Minibinder mutations against the HSA domain of helicase domino

Target, the HSA domain of Drosophila melanogaster helicase domino: LPKLQEPSRPKAHWDYLLEEMVWLAADFAQERKWKKNAAKKCAKMVQKYFQDKATAAQRAEKAQELQLKRVAS

Starting binder, 92 residues: MSEEERRLRRLLRLLRRFRRMLDERLERGDDDRVVRLAGLGFQIVLIGVRRNPELARRVDDALDNADFHEAEDFADGIDRLSDIIEEYIESN

The predicted pose of the binder on its target:
Amino acid sequence: LPKLQEPSRPKAHWDYLLEEMVWLAADFAQERKWKKNAAKKCAKMVQKYFQDKATAAQRAEKAQELQLKRVAS
Amino acid sequence: MSEEERRLRRLLRLLRRFRRMLDERLERGDDDRVVRLAGLGFQIVLIGVRRNPELARRVDDALDNADFHEAEDFADGIDRLSDIIEEYIESN
């Protein structure tokens, strides 16, 4: 986080908004099962996006390496 | 108006604001953050509607039937859930 991007901002619009949404949702909840299932479902969706992005980047890197080898030869 | 309806209307207002903030990130090309934030939003909605079997089913189905390939798809998902909640409120 100390990477000089948007790090360390005081709680502002995003953090406050998320906390309010979580508080509102959690106020209803003694149902750990629903919470676990919701987290698992949403985590899979996000994880797939990043896995697909990483795979595409690896393919592009290999293609670039092959291109450079052809030029060098 | 019921306590449940009041809670859903408040969640709906927050989701509409949440989408506008996601759009700001999309305009700046901050796609990865949009995806992570939208995922949290989906989770919060799923938890928040769990005591409403019909609404929970509609929200769950909407997430299962959408294709999430680009960051904008995730932001669009927030609007889809917002619309479902709004339709539910207006129907009940």

The starting binder lies along a helical stretch of the target. Its first helix covers target residues from His13 to Asp27, its second runs from Met21 to Lys53, and its third and fourth meet Trp34, Lys41, Met45 and Tyr49. All structures and changes in binding here come from computation, not experiment. Mutated residues are always the binder's, and the partners they touch are the target's.

Mutant 1. Gly39 goes to Ala and Phe74 to Trp. Gly39, in helix 2, grazes target Cys42 and Val46; Phe74, in helix 4, rests on Met45 and Tyr49. The mutations boost predicted affinity, making this the running best. Ala39 stays marginal, while Trp74 adds Val46. The larger ring may cover this hydrophobic patch better, though neither mutation is tested alone.

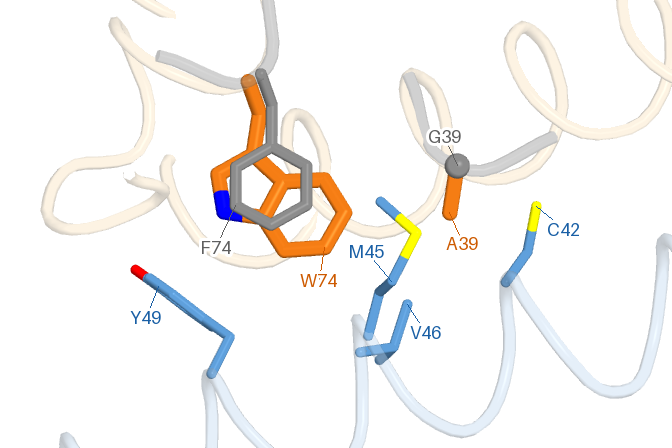
Gly39 to Ala and Phe74 to Trp, with old side chains gray, new ones orange, and target Cys42, Met45, Val46 and Tyr49 blue. In every panel, a dashed line is a polar contact in that particular model; some don't hold up in repeat predictions, and the text doesn't count them.

Mutant 2. Ile47, in helix 2 against target Ala25, Lys35 and Ala38, goes to Asp. Modelled in complex, the variant is seemingly no different as a binder and is not kept. Asp47 only brushes the target, suggesting that the isoleucine's packing is dispensable.

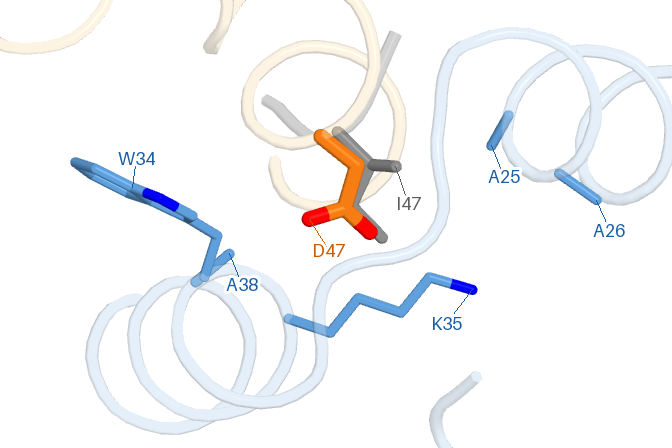
Ile47 to Asp, with target Ala25, Trp34, Lys35 and Ala38.

Mutant 3. Leu11, in helix 1 against target Leu24, goes to Tyr. Predicted binding is impaired, so Leu11 stays. The tyrosine adds Trp23 and a hydrogen bond to Asp27, but binder Arg10, Leu14 and Phe18 lose contacts. Its bulk may unsettle these neighbours.

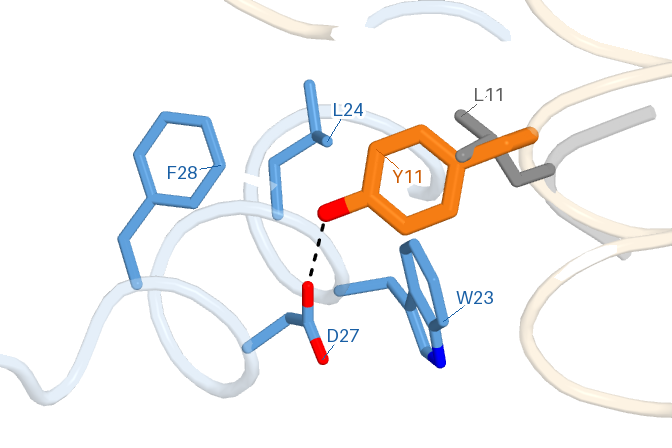
Leu11 to Tyr, with target Trp23, Leu24 and Asp27.

Mutant 4. Ile44, in helix 2 against target Met21 and Val22, goes to Glu. Relative to the running best, this slightly strengthens the modelled association and is carried forward. Glu44 has no steady partner, the binder shifts, and helix 1 loses contacts with target Glu20, Leu24 and Asp27. The contacts do not explain the gain.

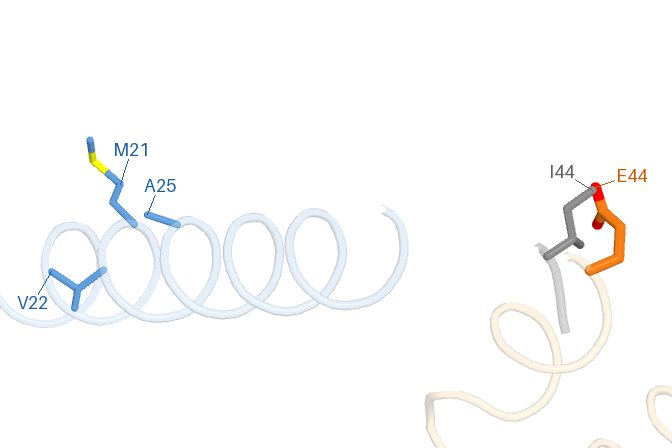
Ile44 to Glu, with target Met21, Val22 and Ala25.

Mutant 5. In helix 2, Phe42, which touches target Met45, goes to Ile, and the unpartnered Glu44 returns to Ile. The pair produces essentially unaltered predicted binding and is dropped. In a shifted pose, Ile42 meets Cys42, and Ile44 meets Met21, Val22 and Ala25. Opposing effects could be cancelling.

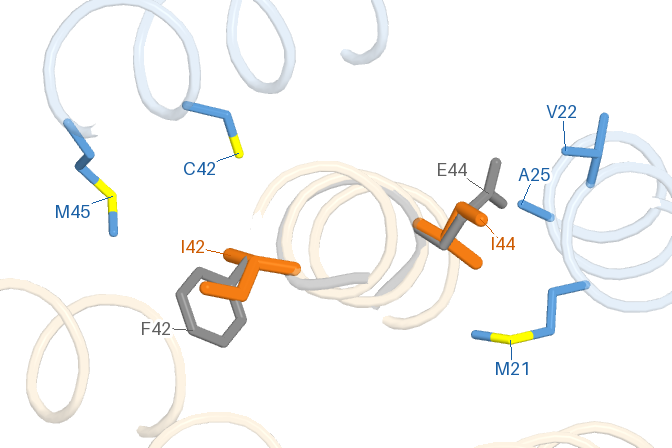
Phe42 to Ile and Glu44 to Ile, old binder overlaid on the new pose, with target Met21, Val22, Cys42 and Met45.

Mutant 6. Val35, in helix 2 against target Tyr49, goes to Leu. The mutation spares predicted affinity but is not adopted. Leu35 also reaches Phe50, while binder Asp32 and Arg36 lose that ring, so the exchange may be an even one.

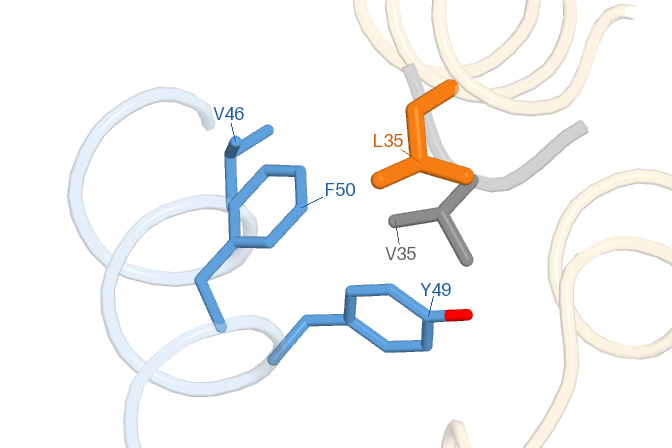
Val35 to Leu, with target Val46, Tyr49 and Phe50.

Mutant 7. Arg36, in helix 2 against target Phe50, goes to Leu. The modelled variant seems to bind about as well, and Arg36 stays. Leu36 merely grazes Val46, which suggests that this position's hold on Phe50 is not essential.

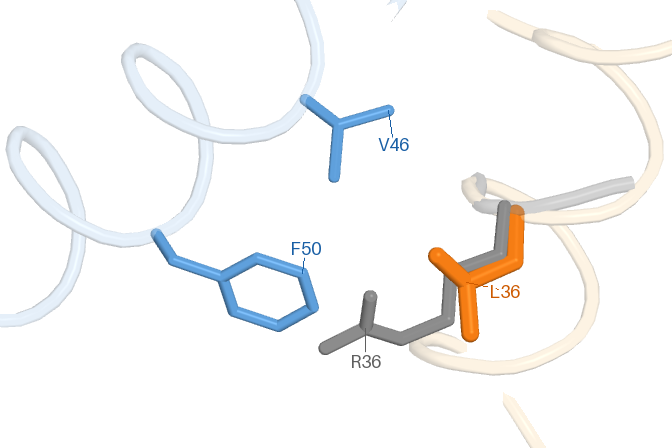
Arg36 to Leu, with target Val46 and Phe50.

Mutant 8. Arg50, a loop residue that lies on target Trp34 and forms a salt bridge with Glu31, goes to His. Predicted binding is preserved, and the running best stands. His50 keeps only Trp34. The bridge probably adds little, as is common where water competes for charged groups.

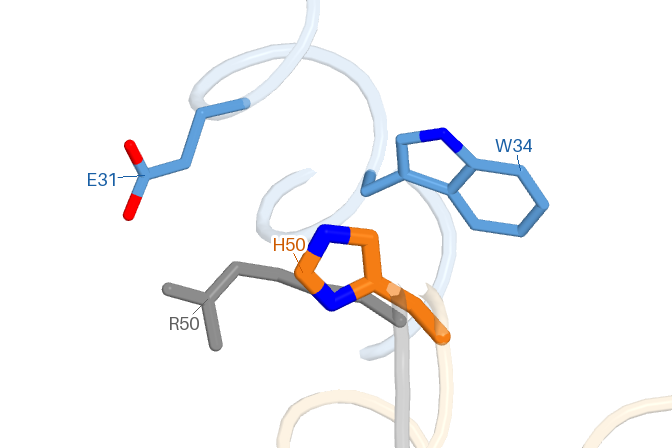
Arg50 to His, with target Glu31 and Trp34.

Mutant 9. Asp32, in helix 2, touching target Phe50 and paired with Lys53, goes to Asn. This hardly alters the computed association and is not kept. The binder shifts, and Asn32 retains Phe50 without the salt bridge. Either the charge matters little or new helix 1 contacts compensate.

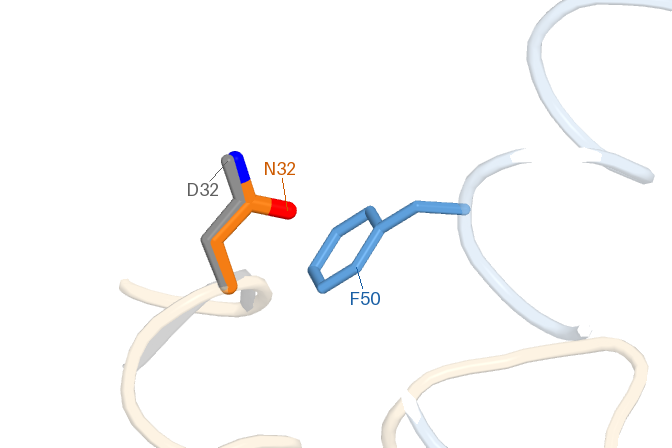
Asp32 to Asn, old binder overlaid on the new pose, with target Phe50.

Mutant 10. Arg36 goes to Tyr and Ile47 to Trp; the old residues touch target Phe50 and Lys35, respectively. The result is weaker predicted binding, and both are dropped. Trp47 spreads from Ala25 to Lys35, while Tyr36 meets His13 and Leu17, far along the target sequence. The large rings may force a different fit, but their effects cannot be separated.

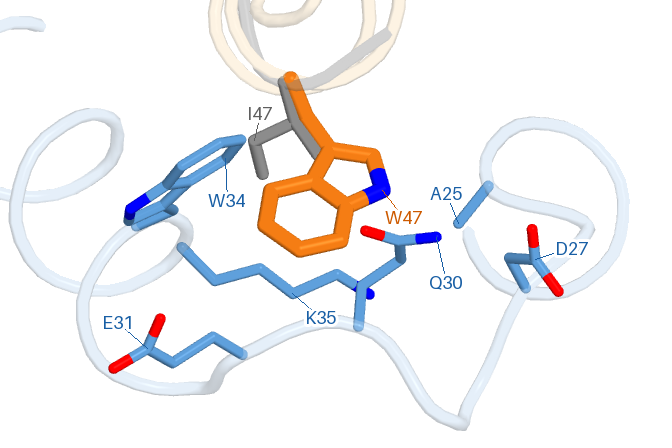
Ile47 to Trp, old binder overlaid on the new pose, with target Ala25, Gln30, Glu31, Trp34 and Lys35.

Mutant 11. Leu46, in helix 2 against target Ala38, goes to Phe, and Asp64, in helix 3 and paired with Lys41, goes to Gln. The mutations spare predicted affinity and are not retained. Phe46 adds Lys41 and Cys42, while Gln64 has no lasting contact. Extra packing may offset the lost salt bridge.

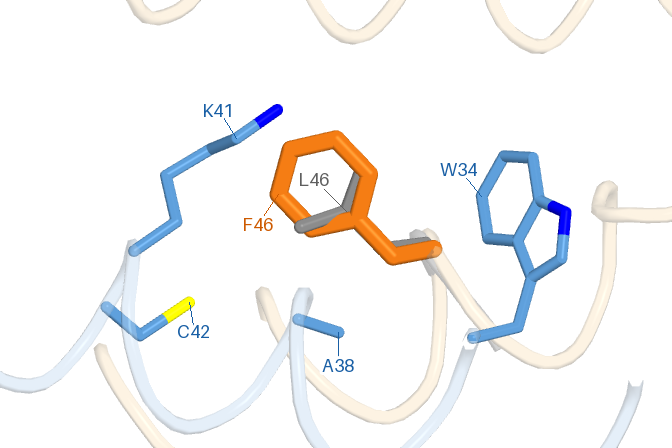
Leu46 to Phe, with target Ala38, Lys41 and Cys42.

Mutant 12. Gln43, in helix 2 against target Ala38, Ala39 and Cys42, goes to Thr, and Ile47, against Lys35, goes to Val. In the model, the variant seems no different as a binder and is set aside. Thr43 trades Cys42 for Lys35, and Val47 touches Glu31 and Lys35. Smaller side chains apparently suffice here.

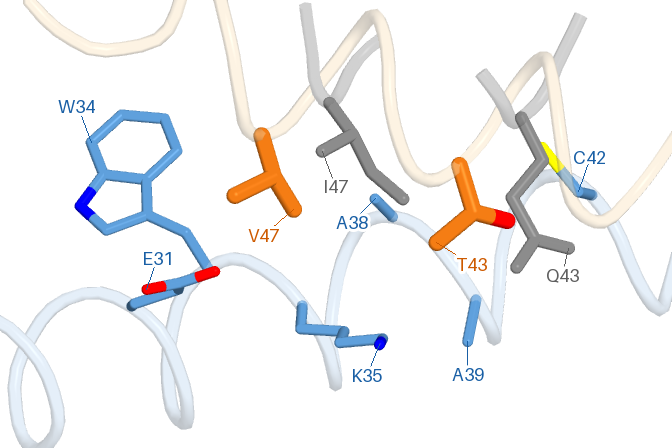
Gln43 to Thr and Ile47 to Val, with target Glu31, Lys35, Ala38, Ala39 and Cys42.

Mutant 13. In helix 3, Asp60 goes to Glu and Leu63 to Lys. Asp60 forms a salt bridge with target Lys41, and Leu63 leans on the same residue. Predicted binding is impaired, and neither is kept. Glu60 holds the bridge and Lys63 touches Lys41 and Met45, but the pose moves and binder Arg50 and Asp64 lose their bridges. A positive charge beside Lys41 is a plausible cause, though not an isolated one.

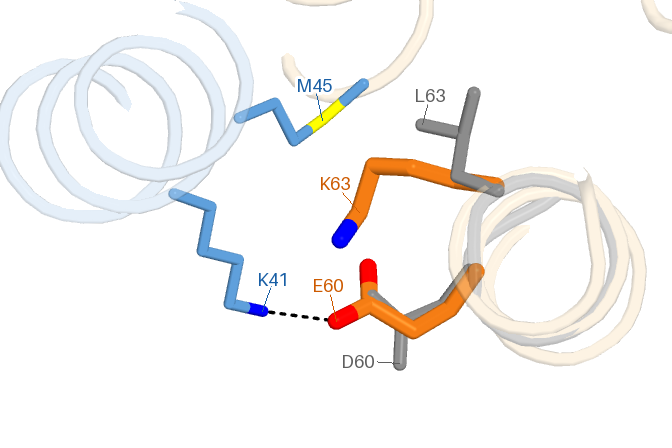
Asp60 to Glu and Leu63 to Lys, old binder overlaid on the new pose, with target Lys41 and Met45.

Mutant 14. Asp32, on target Phe50 and paired with Lys53, goes to Glu, and Asp60, paired with Lys41, goes to Asn. Together they strengthen the predicted association and become the running best. Glu32 keeps only Phe50, and Asn60 hydrogen-bonds to Lys41. Target Lys53 now engages a binder loop, through Glu70 and the backbone of His69. That may help, but the same loop contacts appear in mutant 6 without a gain.

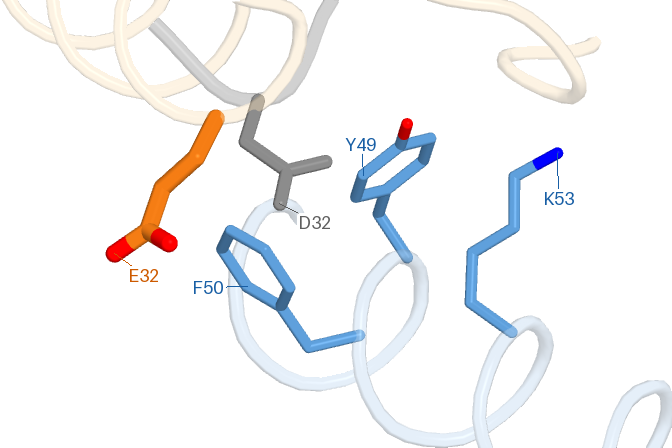
Asp32 to Glu, with target Tyr49, Phe50 and Lys53.

Mutant 15. Arg50, on target Glu31 and Trp34, goes to Trp, and its loop neighbour Arg51, paired with Asp27, goes to Lys. These produce much the same computed binding and are not carried forward. Lys51 keeps its salt bridge, and Trp50 lies against Gln30, Glu31 and Trp34, perhaps replacing charge pairing with packing.

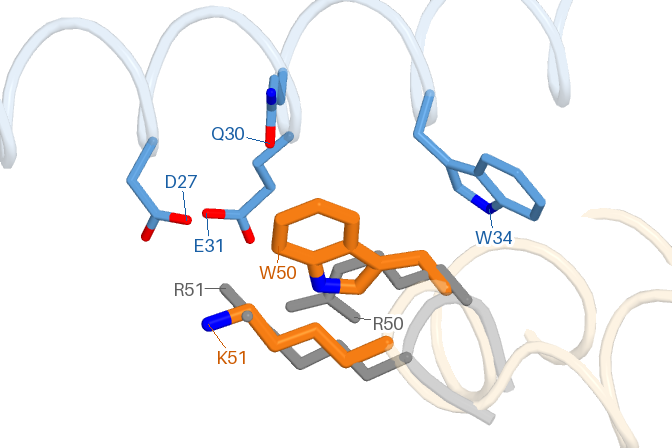
Arg50 to Trp and Arg51 to Lys, with target Asp27, Gln30, Glu31 and Trp34.

Mutant 16. Arg36, on target Phe50, goes to Trp, and His69, whose backbone hydrogen-bonds to Lys53, goes to Tyr. The mutations compromise predicted affinity and are dropped. Trp36 touches Val46 and Phe50, and Tyr69 keeps the backbone bond, so the contacts offer no explanation. Taken with mutant 10, this hints that position 36 disfavors aromatic rings.

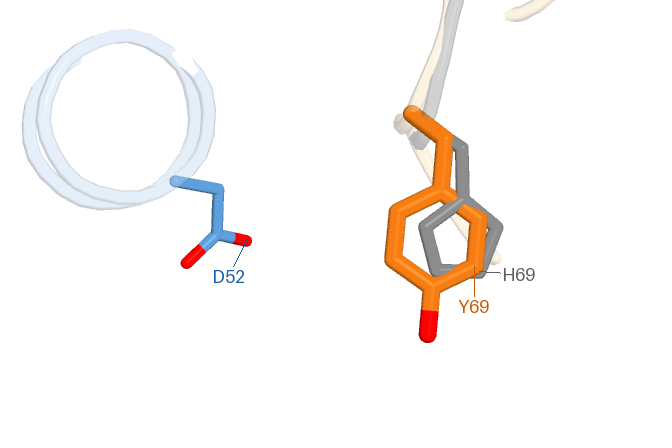
His69 to Tyr, with target Asp52.

Mutant 17. Glu44, without a steady partner, goes to Arg, and Trp74, on target Met45, Val46 and Tyr49, returns to Phe. The modelled variant is seemingly a weaker binder and is not kept. Arg44 reaches Met21 and Leu24, Phe74 loses Val46, and polar links to target Asp27, Lys41 and Lys53 disappear. This fits a preference for the larger ring, although Arg44 could also be responsible.

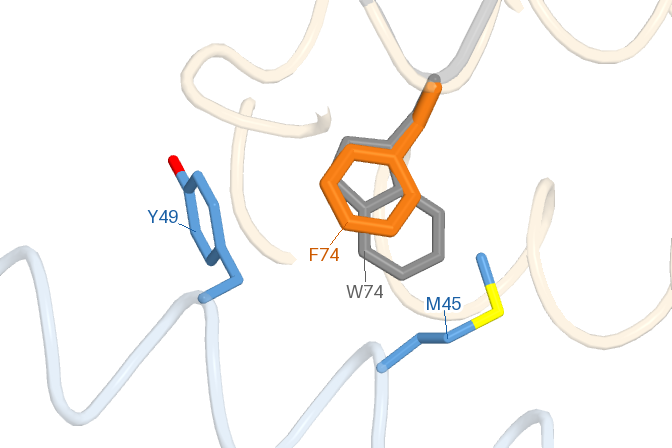
Trp74 to Phe, old binder overlaid on the new pose, with target Met45 and Tyr49.

Mutant 18. Glu32 and Arg36, both on target Phe50, each go to Met. Predicted binding is preserved, and the running best stands. Met32 keeps Phe50, while Met36 only skims Val46. Neither position seems to need a charge.

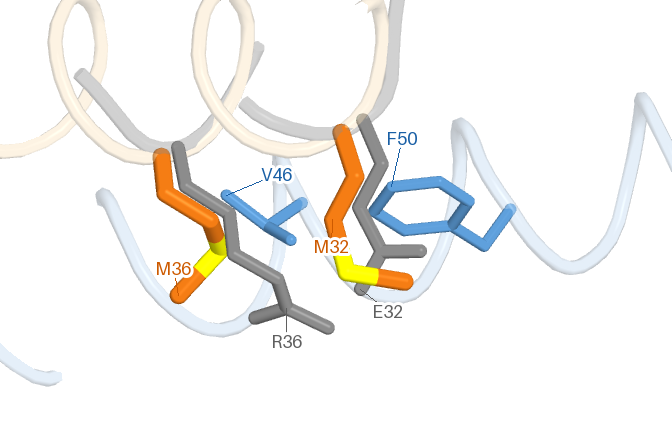
Glu32 to Met and Arg36 to Met, with target Val46 and Phe50.

Mutant 19. Phe42, on target Met45, goes to Leu, and His69, bonded through its backbone to Lys53, goes to Asp. The pair leaves the predicted association about the same and is not adopted. Leu42 makes only glancing contact, and Asp69 sits near the like charge of target Asp52. New packing by binder Leu46 and Ile47 may compensate.

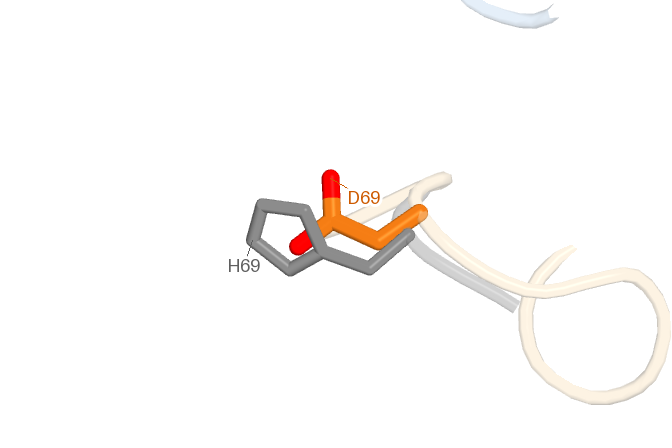
His69 to Asp, with no target residue close enough to draw.

The overall best is mutant 14: MSEEERRLRRLLRLLRRFRRMLDERLERGDDERVVRLAALGFQEVLIGVRRNPELARRVNDALDNADFHEAEDWADGIDRLSDIIEEYIESN

It carries Asp32 to Glu, Gly39 to Ala, Ile44 to Glu, Asp60 to Asn and Phe74 to Trp. It is predicted to bind far better than the start, with moderate confidence in the modelled interface.

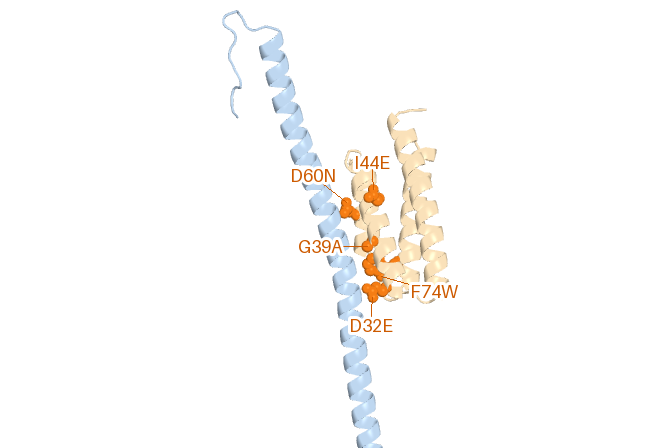
The final complex, target pale blue and binder pale orange, with side chains that differ from the start as orange spheres.

The predictions favor a binder that covers the target mainly from Glu31 to Lys53, using helices 2 to 4 and their loops, with no steady contact from helix 1. Hydrophobic binder residues Val35, Phe42, Phe68 and Trp74 cover target Met45, Val46 and Tyr49, and Trp74 with Ala39 is preferred to Phe with Gly. Binder Gln43, Leu46 and Ile47 cover target Lys35 to Cys42 and tolerate some change in size.

Around this patch, the favored design meets target Lys41 with Asn60, Leu63 and Asp64, target Lys53 with Glu70 and the His69 backbone, and target Asp27 with a positive residue at 51. Asn60 is favored in company with Glu32, and Glu is slightly preferred to Ile at 44. Charge appears optional at binder positions 32, 36 and 50. The predictions argue against Tyr at 11 and, less certainly because each comes with another mutation, against aromatic rings at 36, Arg at 44 and Lys at 63.